# Notebook: a minibinder against a bacterial ArsR-family regulator

## The target and its site

The target was an ArsR family transcriptional regulator from bacteria, possibly one domain of a longer protein. Many members of this family are repressors that leave DNA when they bind a metal ion. The structures here are computer models, and every change in binding is a calculation from the modelled interface; nothing was measured.

Target sequence: MNIEGLKTEIQQVSLILKSLSNPKRLTALCAMCEGEKSVGELEGIVGISQSALSQHLAKMREDNLVKTRRDAQTIYYSVSHPHVLDMIEYLSELCARNANSKAASPEA

The site was mostly helical. One wall was the target's first long helix, from I3 to S21. N22 made a short turn into the next helix, which began at P23, and a late helix from M87 to N98 formed the other wall. Nonpolar target residues such as L6, I10, V13, L17, L91 and L94 lay among charged ones, including K7, K18, E89, E93 and R97.

The binder was a minibinder of 80 residues.

Starting design: SAASERERIIDQSFQYAIEFKNAPKGQRKALVYRFKDEVGLSNLLPFLFFAALLDDDDDDDDNSLLDSAVKIALEVVDNA

Here is the predicted structure of the unmutated complex.
């Protein structure tokens, strides 16, 4: 492990984490972890206007969190940063542990 | 096993992030040094992730929880 490499990773991850702190961007990123999605598909999942979603997608593309692929008249978005996938997995792991505790309760 | 170790690291990173949020500002650096010793420098990413999730901006914008955690983490790495 390289100390200078770790410092660079921490700085890059800090920028990613600031983007992920927005609930709408996080929801969109989680949806894209299953595979690429069109803007229309993401609009339905995230539940916001197309113009608001497009601004979030543009921000995430500028930050190198997502990439695009054009297929004729449709643009598809997908996650392009491996740390985004790691971070969503960390959250999913924590939530699964808490859900298992509540599910074991008779009153749950 | 590698799966059990990952679960321990995630759990410890979350617990340390909670402690970091709740600690007086002057005690936060010592917490990150303890994280280094108990969990390891290579595992700072999940700690920072959880600090970001716990960051709700109830404090002044000058020193967000994530910004404080990043600053201290870089300092701890630099002194390692």
């Amino acid at each position: 492990m390289n100390i200078e490499g770790l410092k660079t990773e921490i700085q890059q991850v800090s920028l990613i984490l600031k983007s992920l702190s927005n609930p709408k961007r996080l929801t969109a990123l989680c949806a894209m972890c299953e595979g690429e999605k069109s803007v229309g598909e993401l609009e339905g999942i995230v539940g916001i206007s197309q113009s608001a979603l497009s601004q979030h997608l543009a921000k995430m593309r500028e930050d190198n969190l997502v990439k695009t692929r054009r297929d004729a008249q449709t643009i598809y978005y997908s996650v392009s940063h491996p740390h985004v996938l790691d971070m969503i997995e960390y959250l999913s792991e924590l939530c699964a542990r808490n859900a298992n505790s509540k599910a074991a309760s008779p009153e749950a | 096993s590698a799966a059990s170790e990952r679960e321990r690291i995630i759990d410890q990173s979350f617990q340390y992030a909670i402690e970091f949020k709740n600690a007086p500002k002057g005690q936060r650096k010592a917490l990150v040094y303890r994280f280094k010793d108990e969990v390891g420098l290579s595992n700072l990413l999940p700690f920072l992730f959880f600090a970001a999730l716990l960051d709700d901006d109830d404090d002044d914008d000058d020193n967000s929880l994530l910004d404080s955690a990043v600053k201290i983490a870089l300092e701890v790495v630099d002194n390692a």

Three binder helices met the target. On helix 1, R6 formed a salt bridge with the target's E89, while I10 and F14 lay along the late helix. Helix 3 supplied a mostly nonpolar face, from L45 to A52. On helix 4, L66, V70, L74 and V77 ran along the target's first helix, with D67 and D78 paired to its K18 and K7.

## Helix 1 and the face of helix 3

The first candidate carried P46→A/L66→K, on binder helices 3 and 4. It was predicted to diminish binding. P46 had rested on the target's Y90 and L66 on its L17; neither replacement was placed reliably by the model. Lysine puts a positive charge where a nonpolar side chain had met a leucine, which probably hurt, though the pair cannot be separated.

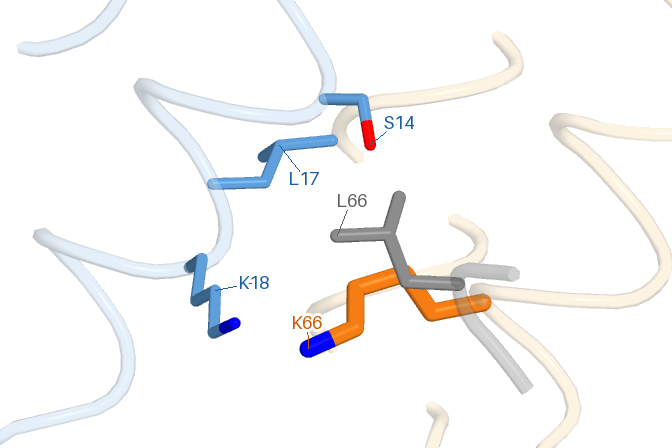
Close-up of L66→K with the target's S14, L17 and K18; the old side chain is gray, the new one orange and the target's residues blue. In every panel, a dashed line is a polar contact in that particular model; only those that persist from model to model count as bonds in the text.

The next candidate combined R6→L on helix 1 with S42→L on helix 3. It underperformed the working design in silico. R6 had paired with the target's E89 and lain against Y90, whereas S42 had no steady contact. Neither leucine settled into a reliable position. Leucine cannot form a salt bridge, so losing the charge at position 6 is a plausible cause.

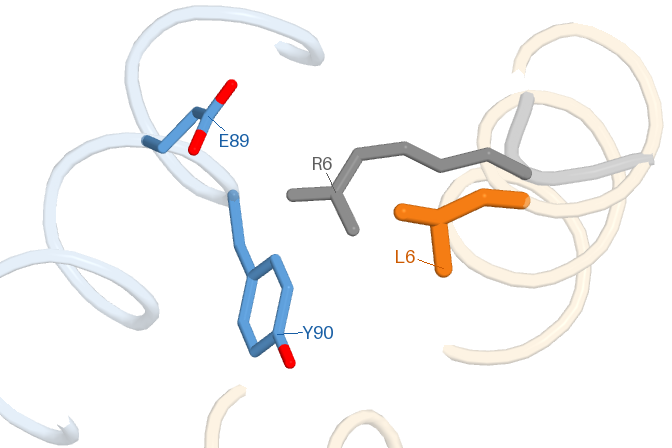
Close-up of R6→L near the target's E89 and Y90, with the variant laid onto the earlier design's pose.

L45→I was then tried alone on helix 3. The predicted effect was positive, and I45 entered the working design. L45 had touched only the target's V13; I45 reached E9 and I10 as well. On helix 1, the binder's D11 also came against the target's R97. Both side chains are nonpolar and alike in size, so the gain may reflect the branched shape.

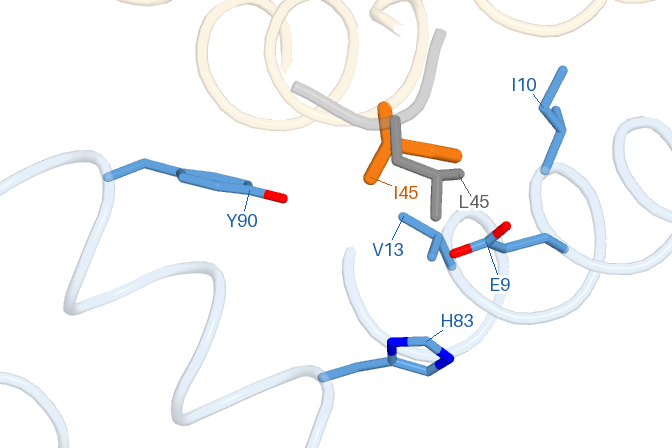
Close-up of L45→I with the target's E9, I10, V13, H83 and Y90.

F50→L/L53→K changed two more helix 3 positions. This candidate was expected to be a weaker binder. F50 had only grazed the target's Y90 and L94, while L53 had sat against L26. The model placed neither new side chain with confidence. A charged lysine is a poor substitute for leucine beside L26, which may explain part of the loss.

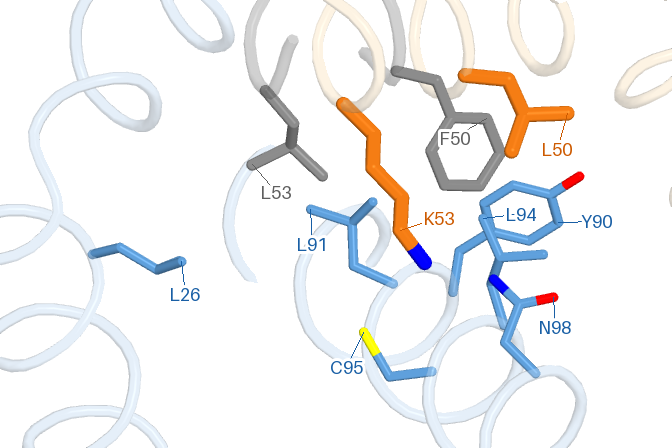
Close-up of F50→L/L53→K with the target's L26, Y90, L91, L94, C95 and N98.

## The K7 contact and the centre of helix 3

Near the end of helix 4, D78→E was tested by itself. It was predicted to diminish binding by a large margin. D78 had formed a salt bridge with the target's K7, and E78 had no dependable placement. Since the negative charge was kept, the longer side chain is the likelier problem.

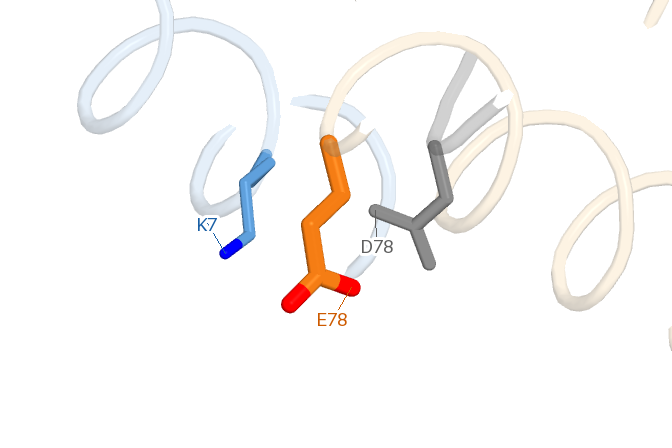
Close-up of D78→E beside the target's K7.

F49→N, also a single substitution, fell in the middle of helix 3. It underperformed strongly in silico. F49 had lain against the target's M87, Y90 and L91, and the model gave N49 no trustworthy position. Asparagine is polar, so it was probably a poor match for this largely nonpolar patch.

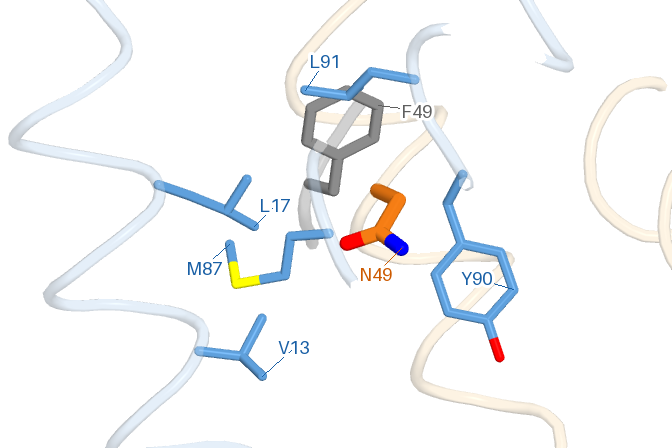
Close-up of F49→N with the target's V13, L17, M87, Y90 and L91.

## Helix 1 near R97 and helix 3 near M87

On helix 1, E7→I was the only change in the next candidate. Its predicted effect was negative. E7 had rested against the target's R97, while I7 made no steady contact. Isoleucine has no negative charge to offer an arginine, which likely accounts for the lost contact.

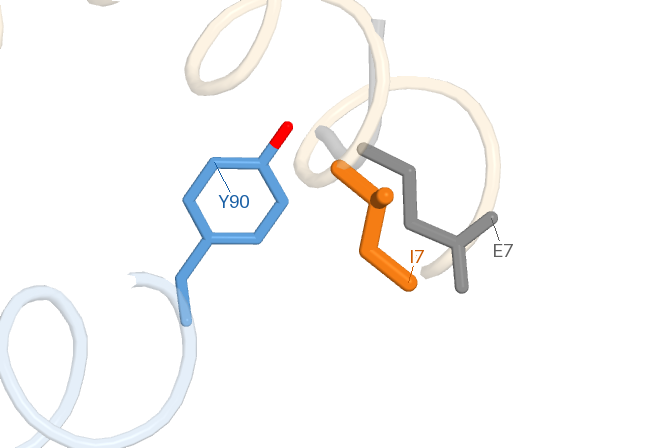
Close-up of E7→I near the target's Y90, with the old binder laid onto the new pose.

L41→I/F49→A returned to helix 3. This candidate outperformed the working design in silico, and both substitutions were carried forward. L41 had only brushed the target's I3 and L6; I41 sat against M1 and L6. A49 gave up the contact F49 had made with Y90 and lightly touched L17, M87 and L91. Nearby, I45 gained M87 and F50 gained L91. The smaller alanine may have let these neighbours settle closer, but the separate effects are unknown.

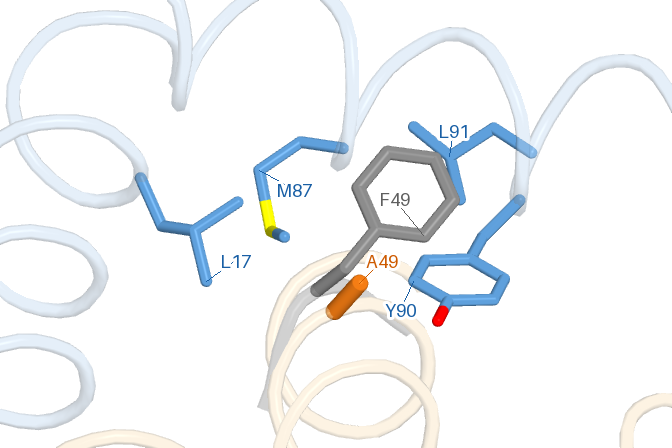
Close-up of F49→A with the target's L17, M87, Y90 and L91.

## Helix 3 and its neighbours on helix 4

P46→L/K71→E paired a helix 3 position with one on helix 4. It was expected to be a weaker binder. P46 had lain on the target's Y90; L46 moved to L94 instead. K71 touched nothing steadily, before or after the change. Elsewhere, the binder's R6 lost its salt bridge with the target's E93, and I10 lost contact with the same residue. The missing charge pair probably contributed.

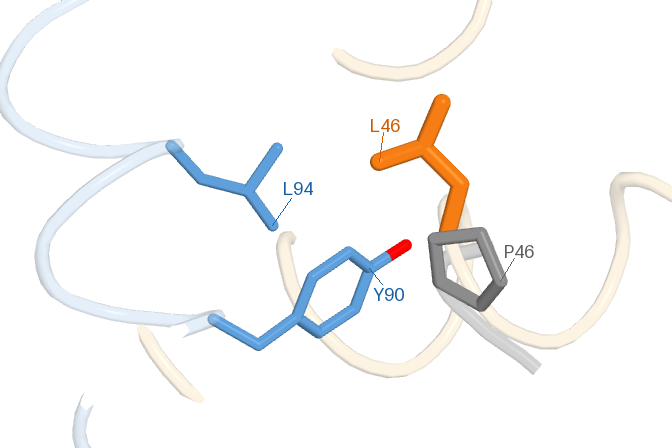
Close-up of P46→L with the target's Y90 and L94.

The following candidate carried A49→P/D67→E. It was predicted to diminish binding greatly. P49 rested on the target's L17, in place of A49's light touches on L17, M87 and L91. E67 merely skimmed K18, with which D67 had formed a salt bridge. The binder's L48 gained V13, but R6 and I10 again lost E93. Two weakened charge pairs offer a plausible reason, without showing which substitution mattered more.

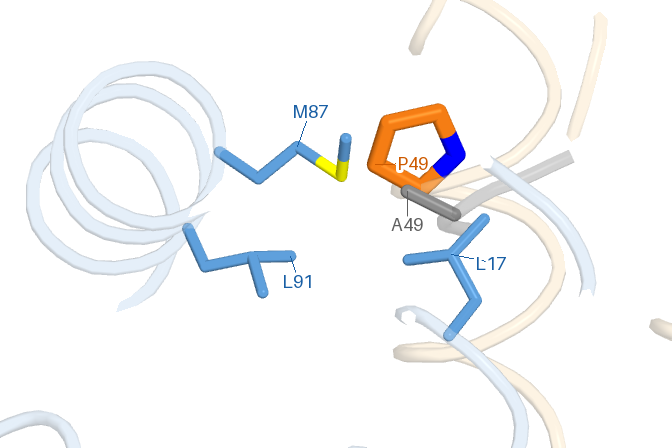
Close-up of A49→P with the target's L17, M87 and L91.

On helix 4, L74→R/V77→A came next. The predicted effect was strongly negative. L74 had covered the target's K7, I10 and Q11; R74 kept I10 and formed a hydrogen bond to Q11, but lost K7. V77 had sat firmly on I3, L6 and K7, where A77 made only slight contact. Together, the smaller alanine and an arginine brought in near a lysine probably cost more than the hydrogen bond returned.

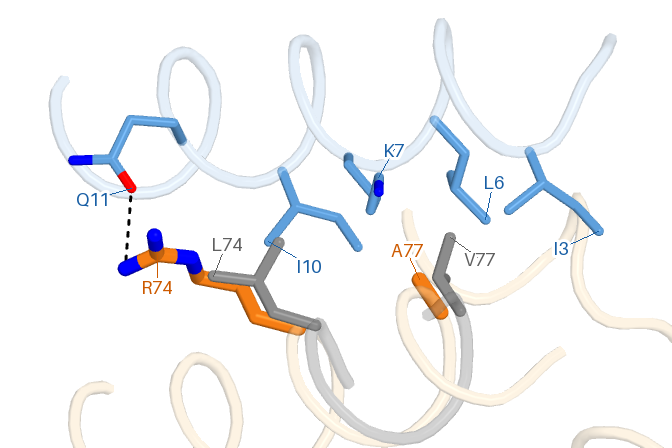
Close-up of L74→R/V77→A with the target's I3, L6, K7, I10 and Q11.

## The end of helix 3 and the acidic loop

D55→I/D56→L changed the last part of helix 3 and the start of the loop after it. It was predicted to boost binding by a large margin, and both substitutions joined the working design. Neither aspartate had made steady contact. I55 now met the target's S21, and L56 covered S21, N22, P23 and L26. The backbones of the binder's D57 and D58 also gained hydrogen bonds to S21 and N22. I10 lost E93 and I45 lost V13, yet the new nonpolar contact probably outweighed this.

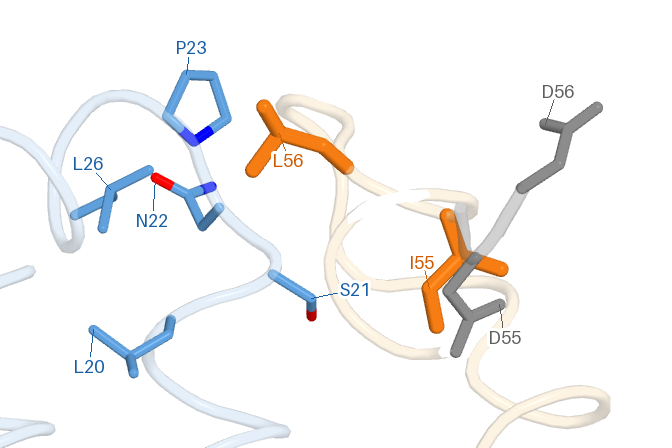
Close-up of D55→I/D56→L with the target's L20, S21, N22, P23 and L26, with the old binder laid onto the new pose.

L48→Y was a single substitution on helix 3. It came out as a much weaker binder in the predictions. L48 had lain against the target's I10, while Y48 could not be placed reliably. Tyrosine is larger and carries a polar hydroxyl, so it may not have suited the space leucine had filled.

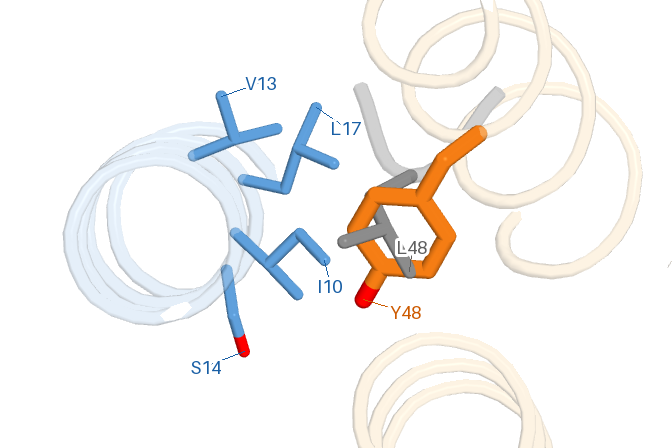
Close-up of L48→Y with the target's I10, V13, S14 and L17.

R6→I/L56→G joined a helix 1 change to one in the loop. It underperformed by a wide margin in silico. I6 lost the salt bridge R6 had made with the target's E93, and G56 barely met P23. The whole pose shifted, and the binder's D11, F14 and I41 lost contacts with R97, L94 and L6. Losing a charge and a nonpolar side chain together likely loosened the fit, but the shares cannot be divided.

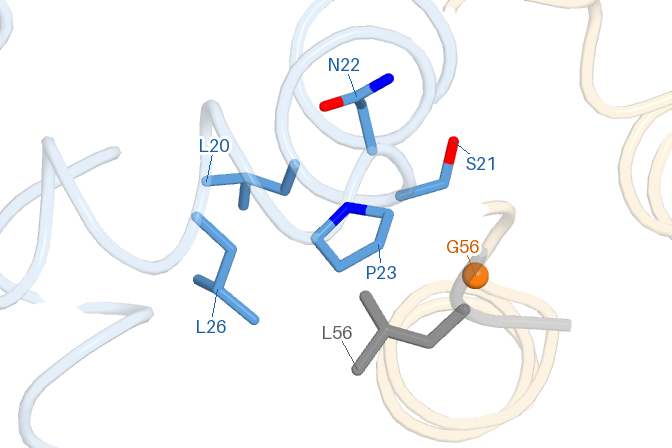
Close-up of L56→G with the target's L20, S21, N22, P23 and L26.

F50→L/I55→T altered two helix 3 positions. The candidate was expected to be a far weaker binder. F50 had spanned the target's Y90, L91 and L94; L50 kept only L94. T55 still touched S21, as I55 had. Contacts shifted elsewhere too: I10 lost Y90 and I41 lost L6, while I45 regained V13. The smaller, non-aromatic leucine probably covered too little of the late helix, though threonine's part remains open.

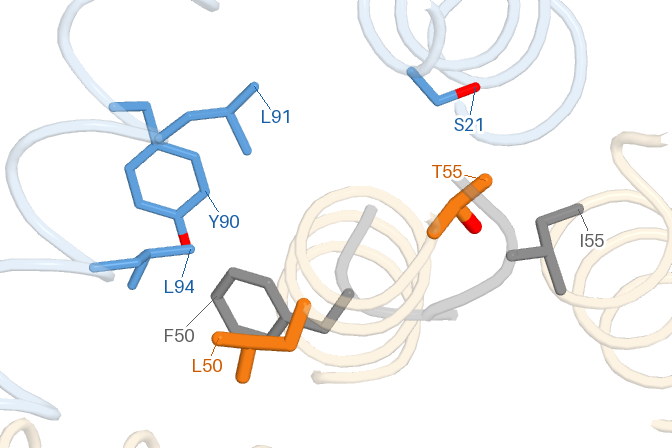
Close-up of F50→L/I55→T with the target's S21, Y90, L91 and L94.

L56→Q tested the loop position alone. Predicted binding was essentially unchanged, so L56 stayed in the working design. The side chain of Q56 formed a hydrogen bond to the backbone of the target's L20 and still met S21, but it left N22, P23 and L26. That polar contact may have offset the lost nonpolar ones.

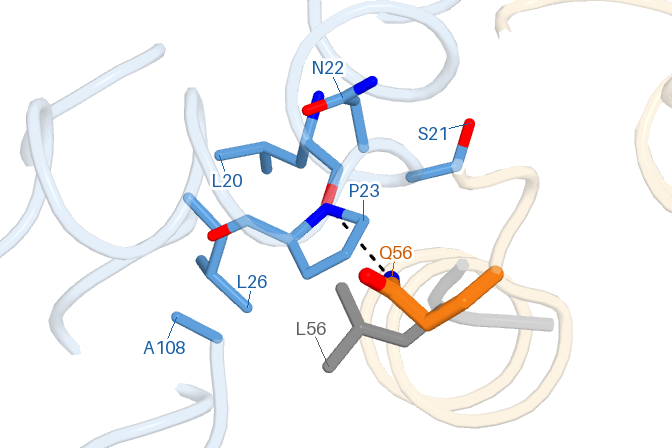
Close-up of L56→Q with the target's L20, S21, N22, P23, L26 and A108.

## The final complex

The overall best was the working design with L45→I, L41→I/F49→A and D55→I/D56→L. It was predicted to bind far better than the starting design, with a confidently modelled interface.

Final design: SAASERERIIDQSFQYAIEFKNAPKGQRKALVYRFKDEVGISNLIPFLAFAALLILDDDDDDNSLLDSAVKIALEVVDNA

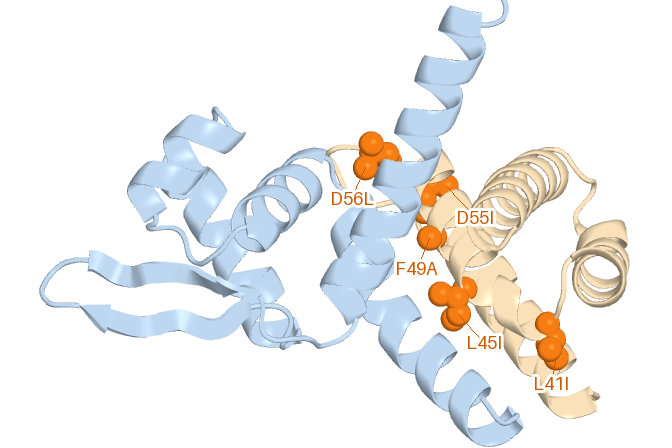
The whole final complex, with the target pale blue, the binder pale orange and the side chains that differ from the start as orange spheres.

## What this target wants from a binder

The predictions favor a nonpolar helix 3 between the target's first and late helices. Isoleucine suited position 45, and leucine was far better than tyrosine at 48. Position 49 did poorly with asparagine and well with alanine, although alanine arrived alongside L41→I. An aromatic at 50 and proline at 46 look worth keeping, but their replacements were always tested with other changes.

At the end of that helix, nonpolar side chains at 55 and 56 are favored over aspartate as a pair, reaching S21 through L26 on the target. Glutamine at 56 appears equally acceptable.

Charges seem to matter at the edges. The models favor E7 facing the target's R97 and D78 facing its K7, where even glutamate fell short. R6 near E89 and E93, and D67 near K18, probably help too, though the evidence comes from paired substitutions. Along helix 4, leucine at 74 and valine at 77 are the safer choices, again judged together.

What to avoid, on these predictions, is a polar or oversized side chain in the nonpolar centre, and the loss of a charge that already has a partner on the target.